Biochemist: The target is a Ref family recombination enhancement nuclease from Gammaproteobacteria: MSRKQKTKTEKQHLADVAELGCIACRMDGFIEFGECQATPHHITTGKGMGEMRSDFETIPLCYEHHQGKTISVHGTPEKFRMTFGKETDLLELTKQDLKELRAQKIGG

The starting nanobody, numbered sequentially, is: EVQLVESGGGLVQPGGSLRLSCAASGRTSGIIFMGWYRQAPGKGRELVAGIGTILGSTGYADSVKGRFTISRDNAKNTLYLQMNSLRPEDTAVYYCAFEKPIFDYTDEEPYVYWGQGTLVTVSS

Computed backbone of the complex, before any changes:
Amino acid sequence: MSRKQKTKTEKQHLADVAELGCIACRMDGFIEFGECQATPHHITTGKGMGEMRSDFETIPLCYEHHQGKTISVHGTPEKFRMTFGKETDLLELTKQDLKELRAQKIGG
Amino acid sequence: EVQLVESGGGLVQPGGSLRLSCAASGRTSGIIFMGWYRQAPGKGRELVAGIGTILGSTGYADSVKGRFTISRDNAKNTLYLQMNSLRPEDTAVYYCAFEKPIFDYTDEEPYVYWGQGTLVTVSS
Repeated sequence: MSRKQKTKTEKQHLADVAELGCIACRMDGFIEFGECQATPHHITTGKGMGEMRSDFETIPLCYEHHQGKTISVHGTPEKFRMTFGKETDLLELTKQDLKELRAQKIGG
Repeated sequence: EVQLVESGGGLVQPGGSLRLSCAASGRTSGIIFMGWYRQAPGKGRELVAGIGTILGSTGYADSVKGRFTISRDNAKNTLYLQMNSLRPEDTAVYYCAFEKPIFDYTDEEPYVYWGQGTLVTVSS
């Protein structure tokens, strides 16, 4: 059985998450100086063994905060948590940011 | 630029205590993580304890939880590591590190500022 293709809604959600810019860079205050390219990171906190990852449970991270060796969710997960907080808290912030982003698109 | 100087290392018997200090000079604005690392002979450098500056959260390696306490004095720009109930396996060179974020909009290198280290030897 082939893998299910992503829906238009799922693809749009991932694009919106990426458009927000890296949430770690934004908490650090650097996003105000330019674009910080981000990709959606599927959170793993609170997932049981074998649970499917949801495209709607993603946070935006740049490469360095996603997979880098200094402070990143994959490379140094304890330092990431100490610095930026839990994935579930960052997801809630991302959801609020998405509401703002989508409101701007409708108004504009 | 940040300059870090560790002190407080030495020879101590098992069960003893030491307090490490890391005095920072220079401009420390923009530091988002501060930590103590250690490196025993023939091993890689490992994080022992850390503080994130945005949230103030602390964390410890499992091998030192309940025995080591990290703290900071912002007025003195000093990071501390209180080490209690020391064991021979705690023997290592201890380094403090102050870590700056990577800026996408600058040509500057990513920054971890290291001290030169202080030796802790736990032996009978």

Structural biologist: The structures and outcomes we discuss are a model's predictions, plausible but unverified by measurement.

Biochemist: What does Phe103Leu do in the binder's CDR3?

Structural biologist: It makes no appreciable difference in silico. Phenylalanine rests against the target's Phe30, while leucine meets its Cys25, so the aromatic ring seems dispensable. The starting design remains the baseline.

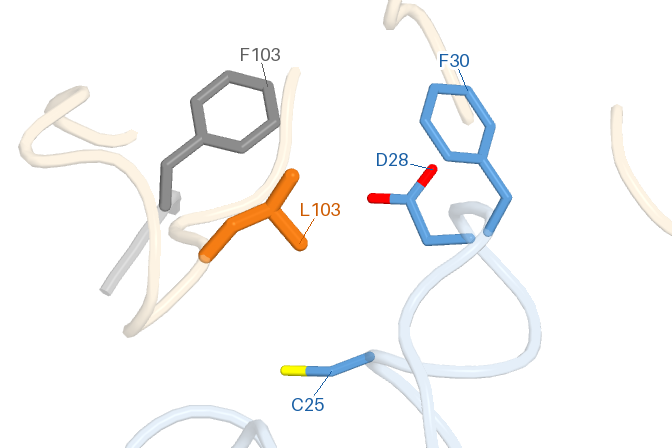
Phe103Leu near target Cys25, Asp28 and Phe30, with the old side chain gray, the new one orange and target residues blue. Dashes in these pictures mark polar contacts in a single prediction; only those that persist from model to model count as bonds in the text.

Biochemist: What about Ser57Lys/Glu99Lys?

Structural biologist: The modelled interface deteriorates sharply. Originally, Ser57 in CDR2 touches target Met82, and Glu99 in CDR3 forms a salt bridge with target Lys79. The variant has no reliable binding position. Charge repulsion is a plausible cause, but this pair cannot separate the replacements.

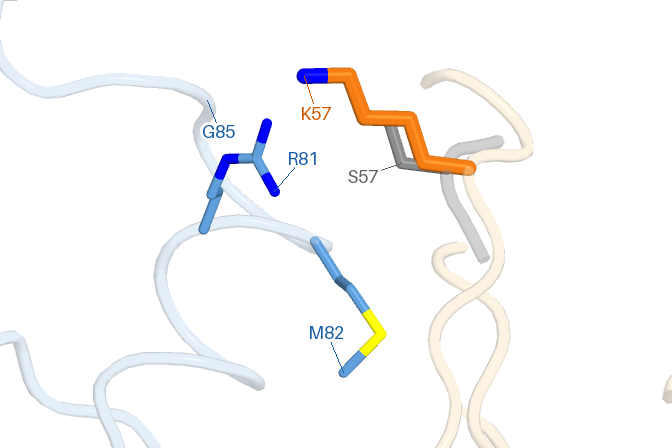
Ser57Lys overlaid on the baseline pose, near target Arg81, Met82 and Gly85.

Biochemist: And Gly50Arg, in CDR2?

Structural biologist: That brings a large predicted loss. Glycine just grazes target Met82, and with arginine the model cannot place the binder confidently. A long, positive side chain probably lacks room against this helix.

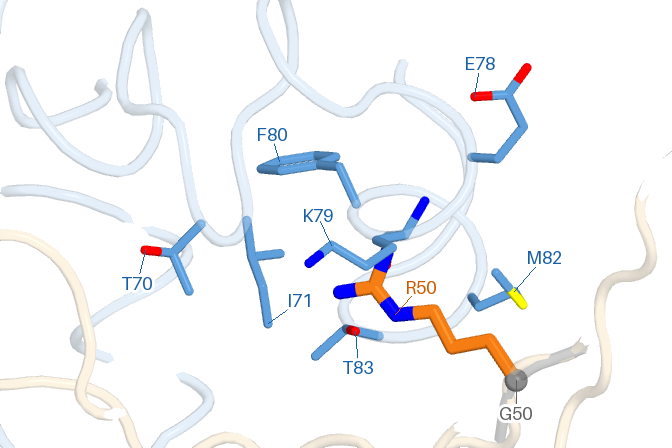
Gly50Arg overlaid on the baseline pose, near target Lys79, Met82 and Thr83.

Biochemist: How does Phe33Tyr fare in CDR1?

Structural biologist: It underperforms badly in silico. The phenylalanine lies against target Lys79 and Met82, whereas tyrosine yields no dependable pose. The added hydroxyl may crowd a snug site or be buried without a hydrogen-bond partner.

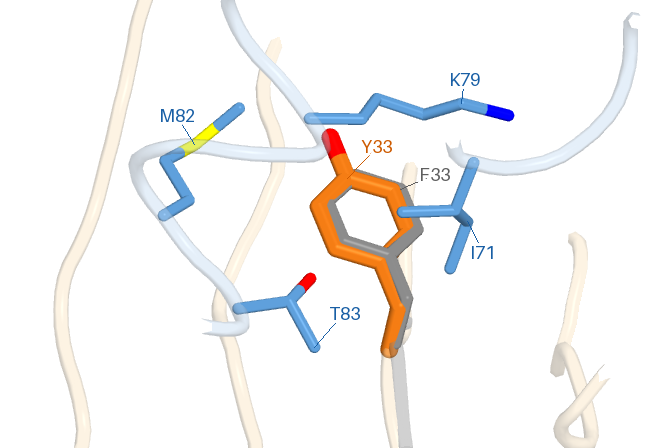
Phe33Tyr overlaid on the baseline pose, near target Ile71, Lys79, Met82 and Thr83.

Biochemist: What happens with Gly59Lys/Tyr105Phe?

Structural biologist: The predicted loss is large. Gly59 in CDR2 brushes target Met82, and Tyr105 in CDR3 brushes target Phe30. The variant's placement is uncertain, and those slight contacts don't reveal which replacement is responsible.

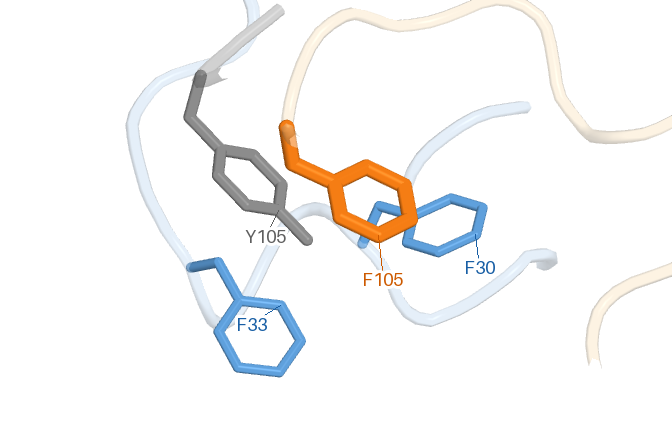
Tyr105Phe overlaid on the baseline pose, near target Phe30 and Phe33.

Biochemist: And Leu55Gly/Tyr105Asp?

Structural biologist: The modelled interface deteriorates, though less steeply, and no convincing pose emerges. The pair removes the CDR2 leucine that leans on target Phe84 and introduces a charge where tyrosine skims target Phe30. Either could matter.

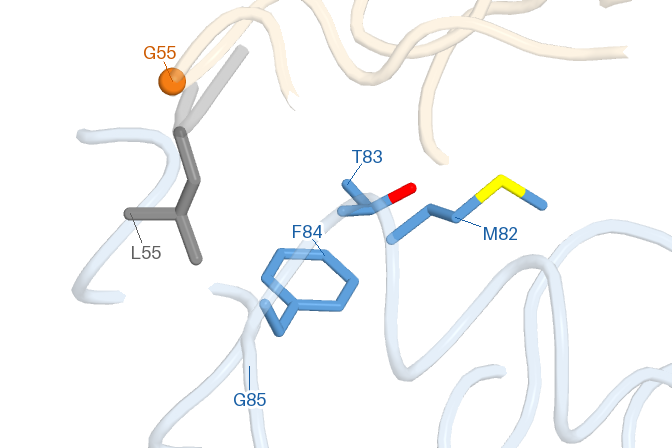
Leu55Gly overlaid on the baseline pose, near target Met82, Thr83 and Phe84.

Biochemist: What does Leu55Gly do alone?

Structural biologist: It performs about level with the baseline in silico, and is not kept. Glycine gives up target Phe84 and only grazes Thr83. Elsewhere, binder Ile32 loses target Ile71, while binder Ile102 picks up both Ile71 and His65, perhaps compensating. The previous loss therefore seems to involve Tyr105Asp, alone or in combination.

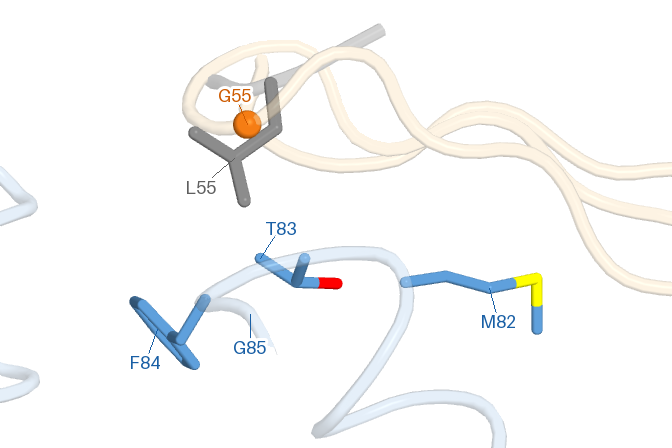
Leu55Gly near target Met82, Thr83, Phe84 and Gly85.

Biochemist: How about Phe33Tyr/Asp104His?

Structural biologist: It falls far below the baseline in silico, with no trustworthy pose. Asp104 in CDR3 has no persistent target contact to lose. Disturbing Phe33 against target Lys79 and Met82 could explain the result, since Phe33Tyr alone does similar damage.

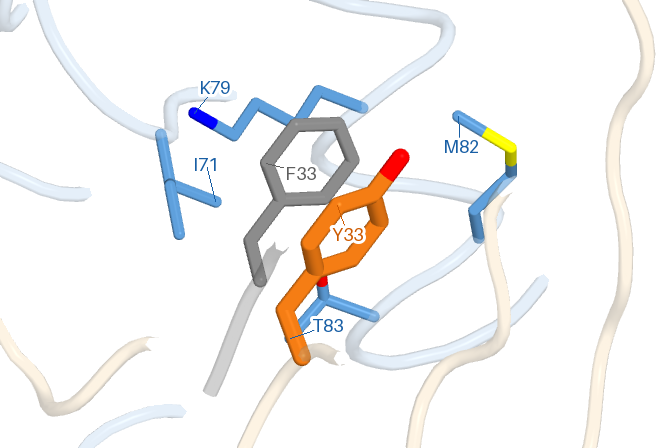
Phe33Tyr near target Ile71, Lys79, Met82 and Thr83.

Biochemist: And Gly52Ser/Gly59Lys, both in CDR2?

Structural biologist: The modelled interface deteriorates severely. Both glycines lightly touch target Met82, and Gly52 also reaches Thr83. The variant cannot be positioned with confidence. Side chains may obstruct this close approach, though neither replacement is isolated.

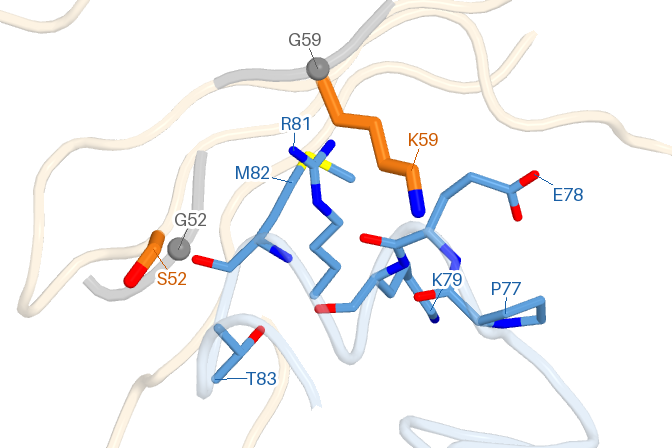
Gly52Ser/Gly59Lys overlaid on the baseline pose, near target Glu78, Arg81, Met82 and Thr83.

Biochemist: What about Glu99Lys by itself?

Structural biologist: It gives a large predicted loss. The acid that pairs with target Lys79 becomes a like charge, and the pose becomes unreliable. Losing that salt bridge could also account for the Ser57Lys/Glu99Lys result.

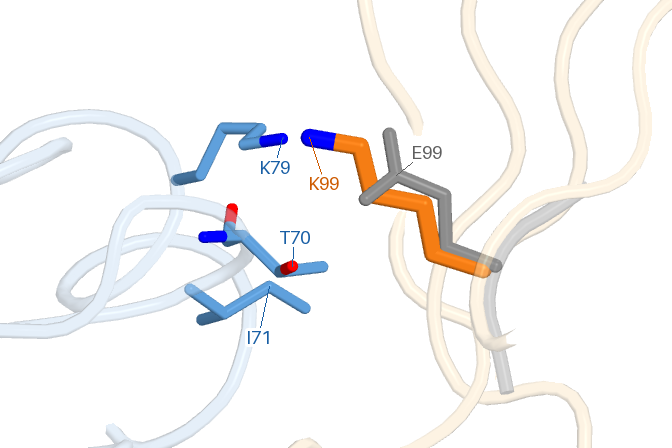
Glu99Lys overlaid on the baseline pose, near target Thr70, Ile71 and Lys79.

Biochemist: And Glu99Asp?

Structural biologist: The modelled interface improves, and this becomes the baseline. Both acids form the salt bridge with target Lys79, so the contacts alone don't explain the gain. Aspartate is one methylene shorter and may hold the charge in place with less flexibility.

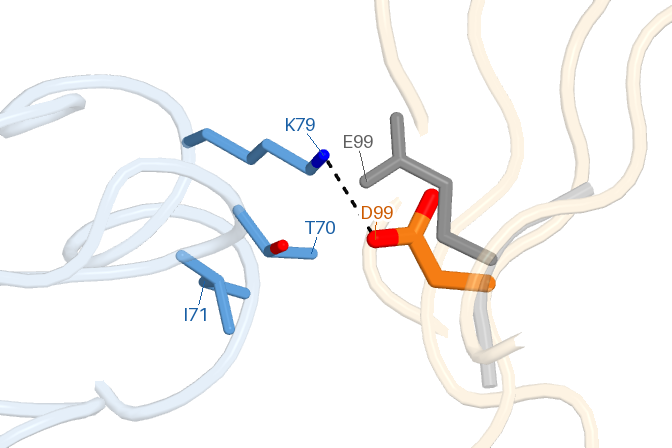
Glu99Asp near target Thr70, Ile71 and Lys79.

Biochemist: What does Asp99Tyr/Phe103Tyr do to that design?

Structural biologist: It underperforms by a wide margin in silico. In this baseline, Asp99 pairs with target Lys79 and Phe103 sits against target Ile31. The variant has no credible pose. I suspect the missing acid, but the hydroxyl at 103 may contribute.

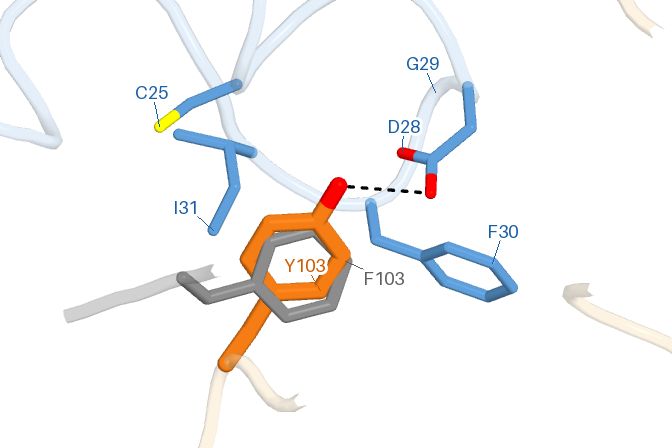
Phe103Tyr near target Cys25, Asp28, Phe30 and Ile31.

Biochemist: How does Asp99Trp fare?

Structural biologist: The predicted loss is severe, and the binder's placement is unresolved. A bulky, neutral indole cannot replace the salt bridge to target Lys79. Every variant without an acid at 99 fares poorly, suggesting that the negative charge matters.

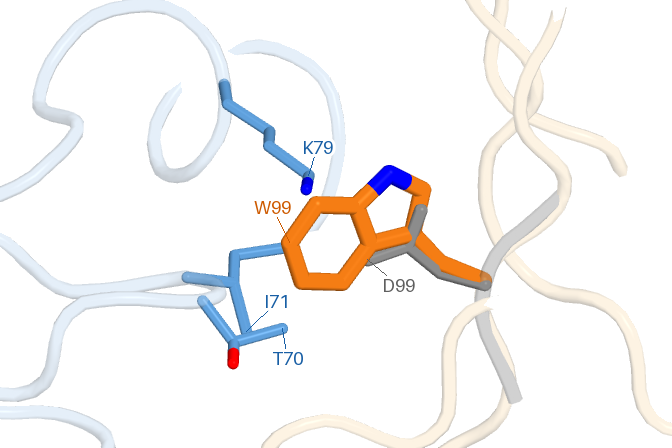
Asp99Trp overlaid on the baseline pose, near target Thr70, Ile71 and Lys79.

Biochemist: And Phe103Gly?

Structural biologist: The prediction is essentially unchanged, so the baseline stays. The ring's contact with target Ile31 disappears, and glycine finds no lasting partner. Together with the leucine result, this suggests that position 103 contributes little in these designs.

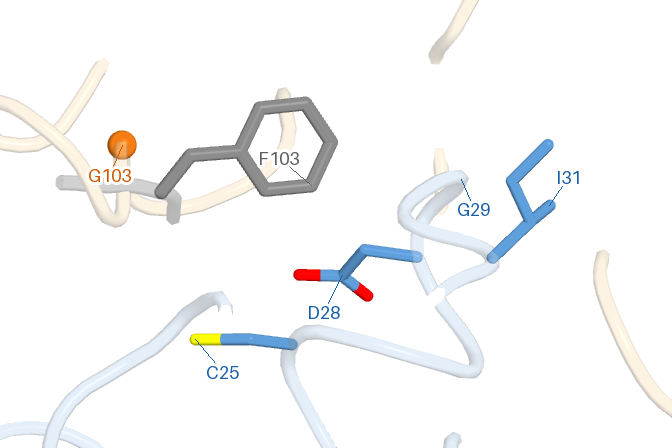
Phe103Gly near target Cys25, Asp28, Gly29 and Ile31.

Biochemist: What happens with Leu55Trp/Ser57Leu?

Structural biologist: It outperforms the baseline in silico, and both replacements are carried forward. Tryptophan keeps leucine's contact with target Phe84, adds Met27, and hydrogen-bonds to the Phe84 backbone. Leu57 meets target Met82 as serine does, but offers more nonpolar surface. Both plausibly suit this hydrophobic patch, so neither gets sole credit.

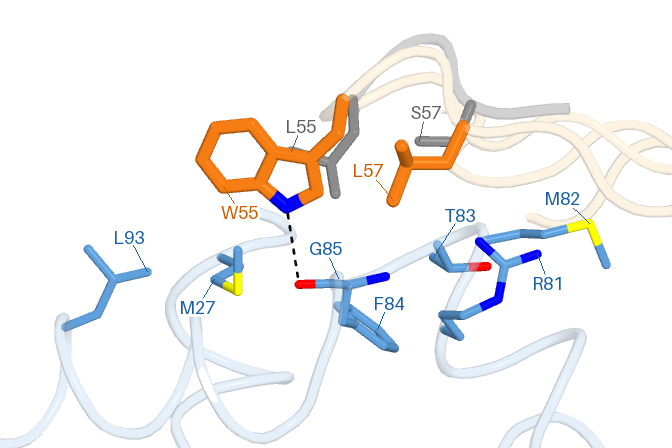
Leu55Trp/Ser57Leu near target Met27, Met82 and Phe84.

Biochemist: What about Pro101Ser, in CDR3?

Structural biologist: That is a predicted gain, and it joins the baseline. Proline rests against target Asp28 and Phe30, while serine hydrogen-bonds to Asp28. Binder Phe103 now contacts Asp28 too. Target Thr70 gains a hydrogen bond from binder Tyr105 and packing from binder Tyr111. Removing proline's constraint may let the loop settle more closely.

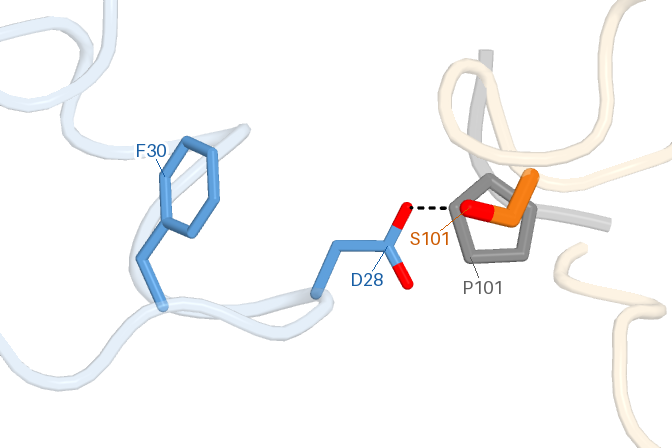
Pro101Ser near target Asp28 and Phe30.

Biochemist: And Gly59Phe?

Structural biologist: The modelled interface deteriorates greatly, so glycine stays. It barely reaches target Arg81 and Met82, whereas phenylalanine presses against Glu78 and Met82. The added packing doesn't explain the loss. Bulk may disturb how CDR2 sits, which would also fit both variants containing Gly59Lys.

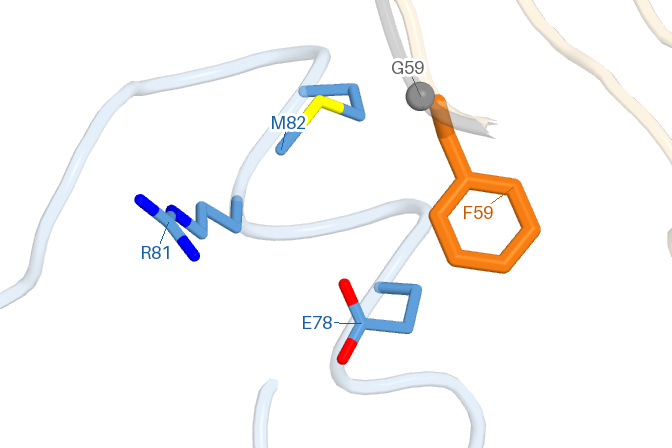
Gly59Phe near target Glu78, Arg81 and Met82.

Biochemist: Which design is best overall?

Structural biologist: The one carrying Leu55Trp/Ser57Leu/Glu99Asp/Pro101Ser. It far outperforms the start in silico, although its predicted interface is only moderately confident. Its sequence is: EVQLVESGGGLVQPGGSLRLSCAASGRTSGIIFMGWYRQAPGKGRELVAGIGTIWGLTGYADSVKGRFTISRDNAKNTLYLQMNSLRPEDTAVYYCAFDKSIFDYTDEEPYVYWGQGTLVTVSS

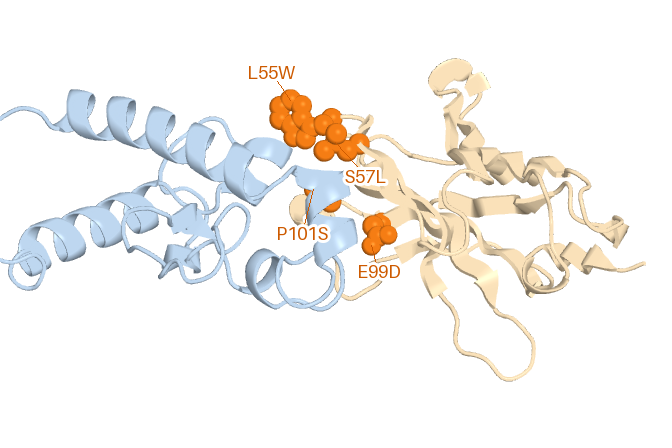
The final complex, with the target pale blue, the binder pale orange and side chains that differ from the start as orange spheres.

Biochemist: What does this target want from a binder?

Structural biologist: The predictions favor an acid at binder position 99, preferably aspartate, facing target Lys79, and phenylalanine at 33 against Lys79 and Met82. They favor hydrophobic coverage of target Met27, Met82 and Phe84, supplied by binder Ile54 and the Trp55/Leu57 pair. At 101, they prefer a small hydrogen-bond donor for target Asp28. Binder Ile102 against target Glu64 and His65, and Tyr105 and Tyr111 at target Thr70, complete the modelled CDR3 surface, while position 103 appears tolerant.

They argue against removing the acid at 99, adding a hydroxyl at 33, or putting large side chains in place of the glycines at 50 and 59. Replacing Gly52 or Tyr105 also warrants caution, though that evidence comes only from paired replacements.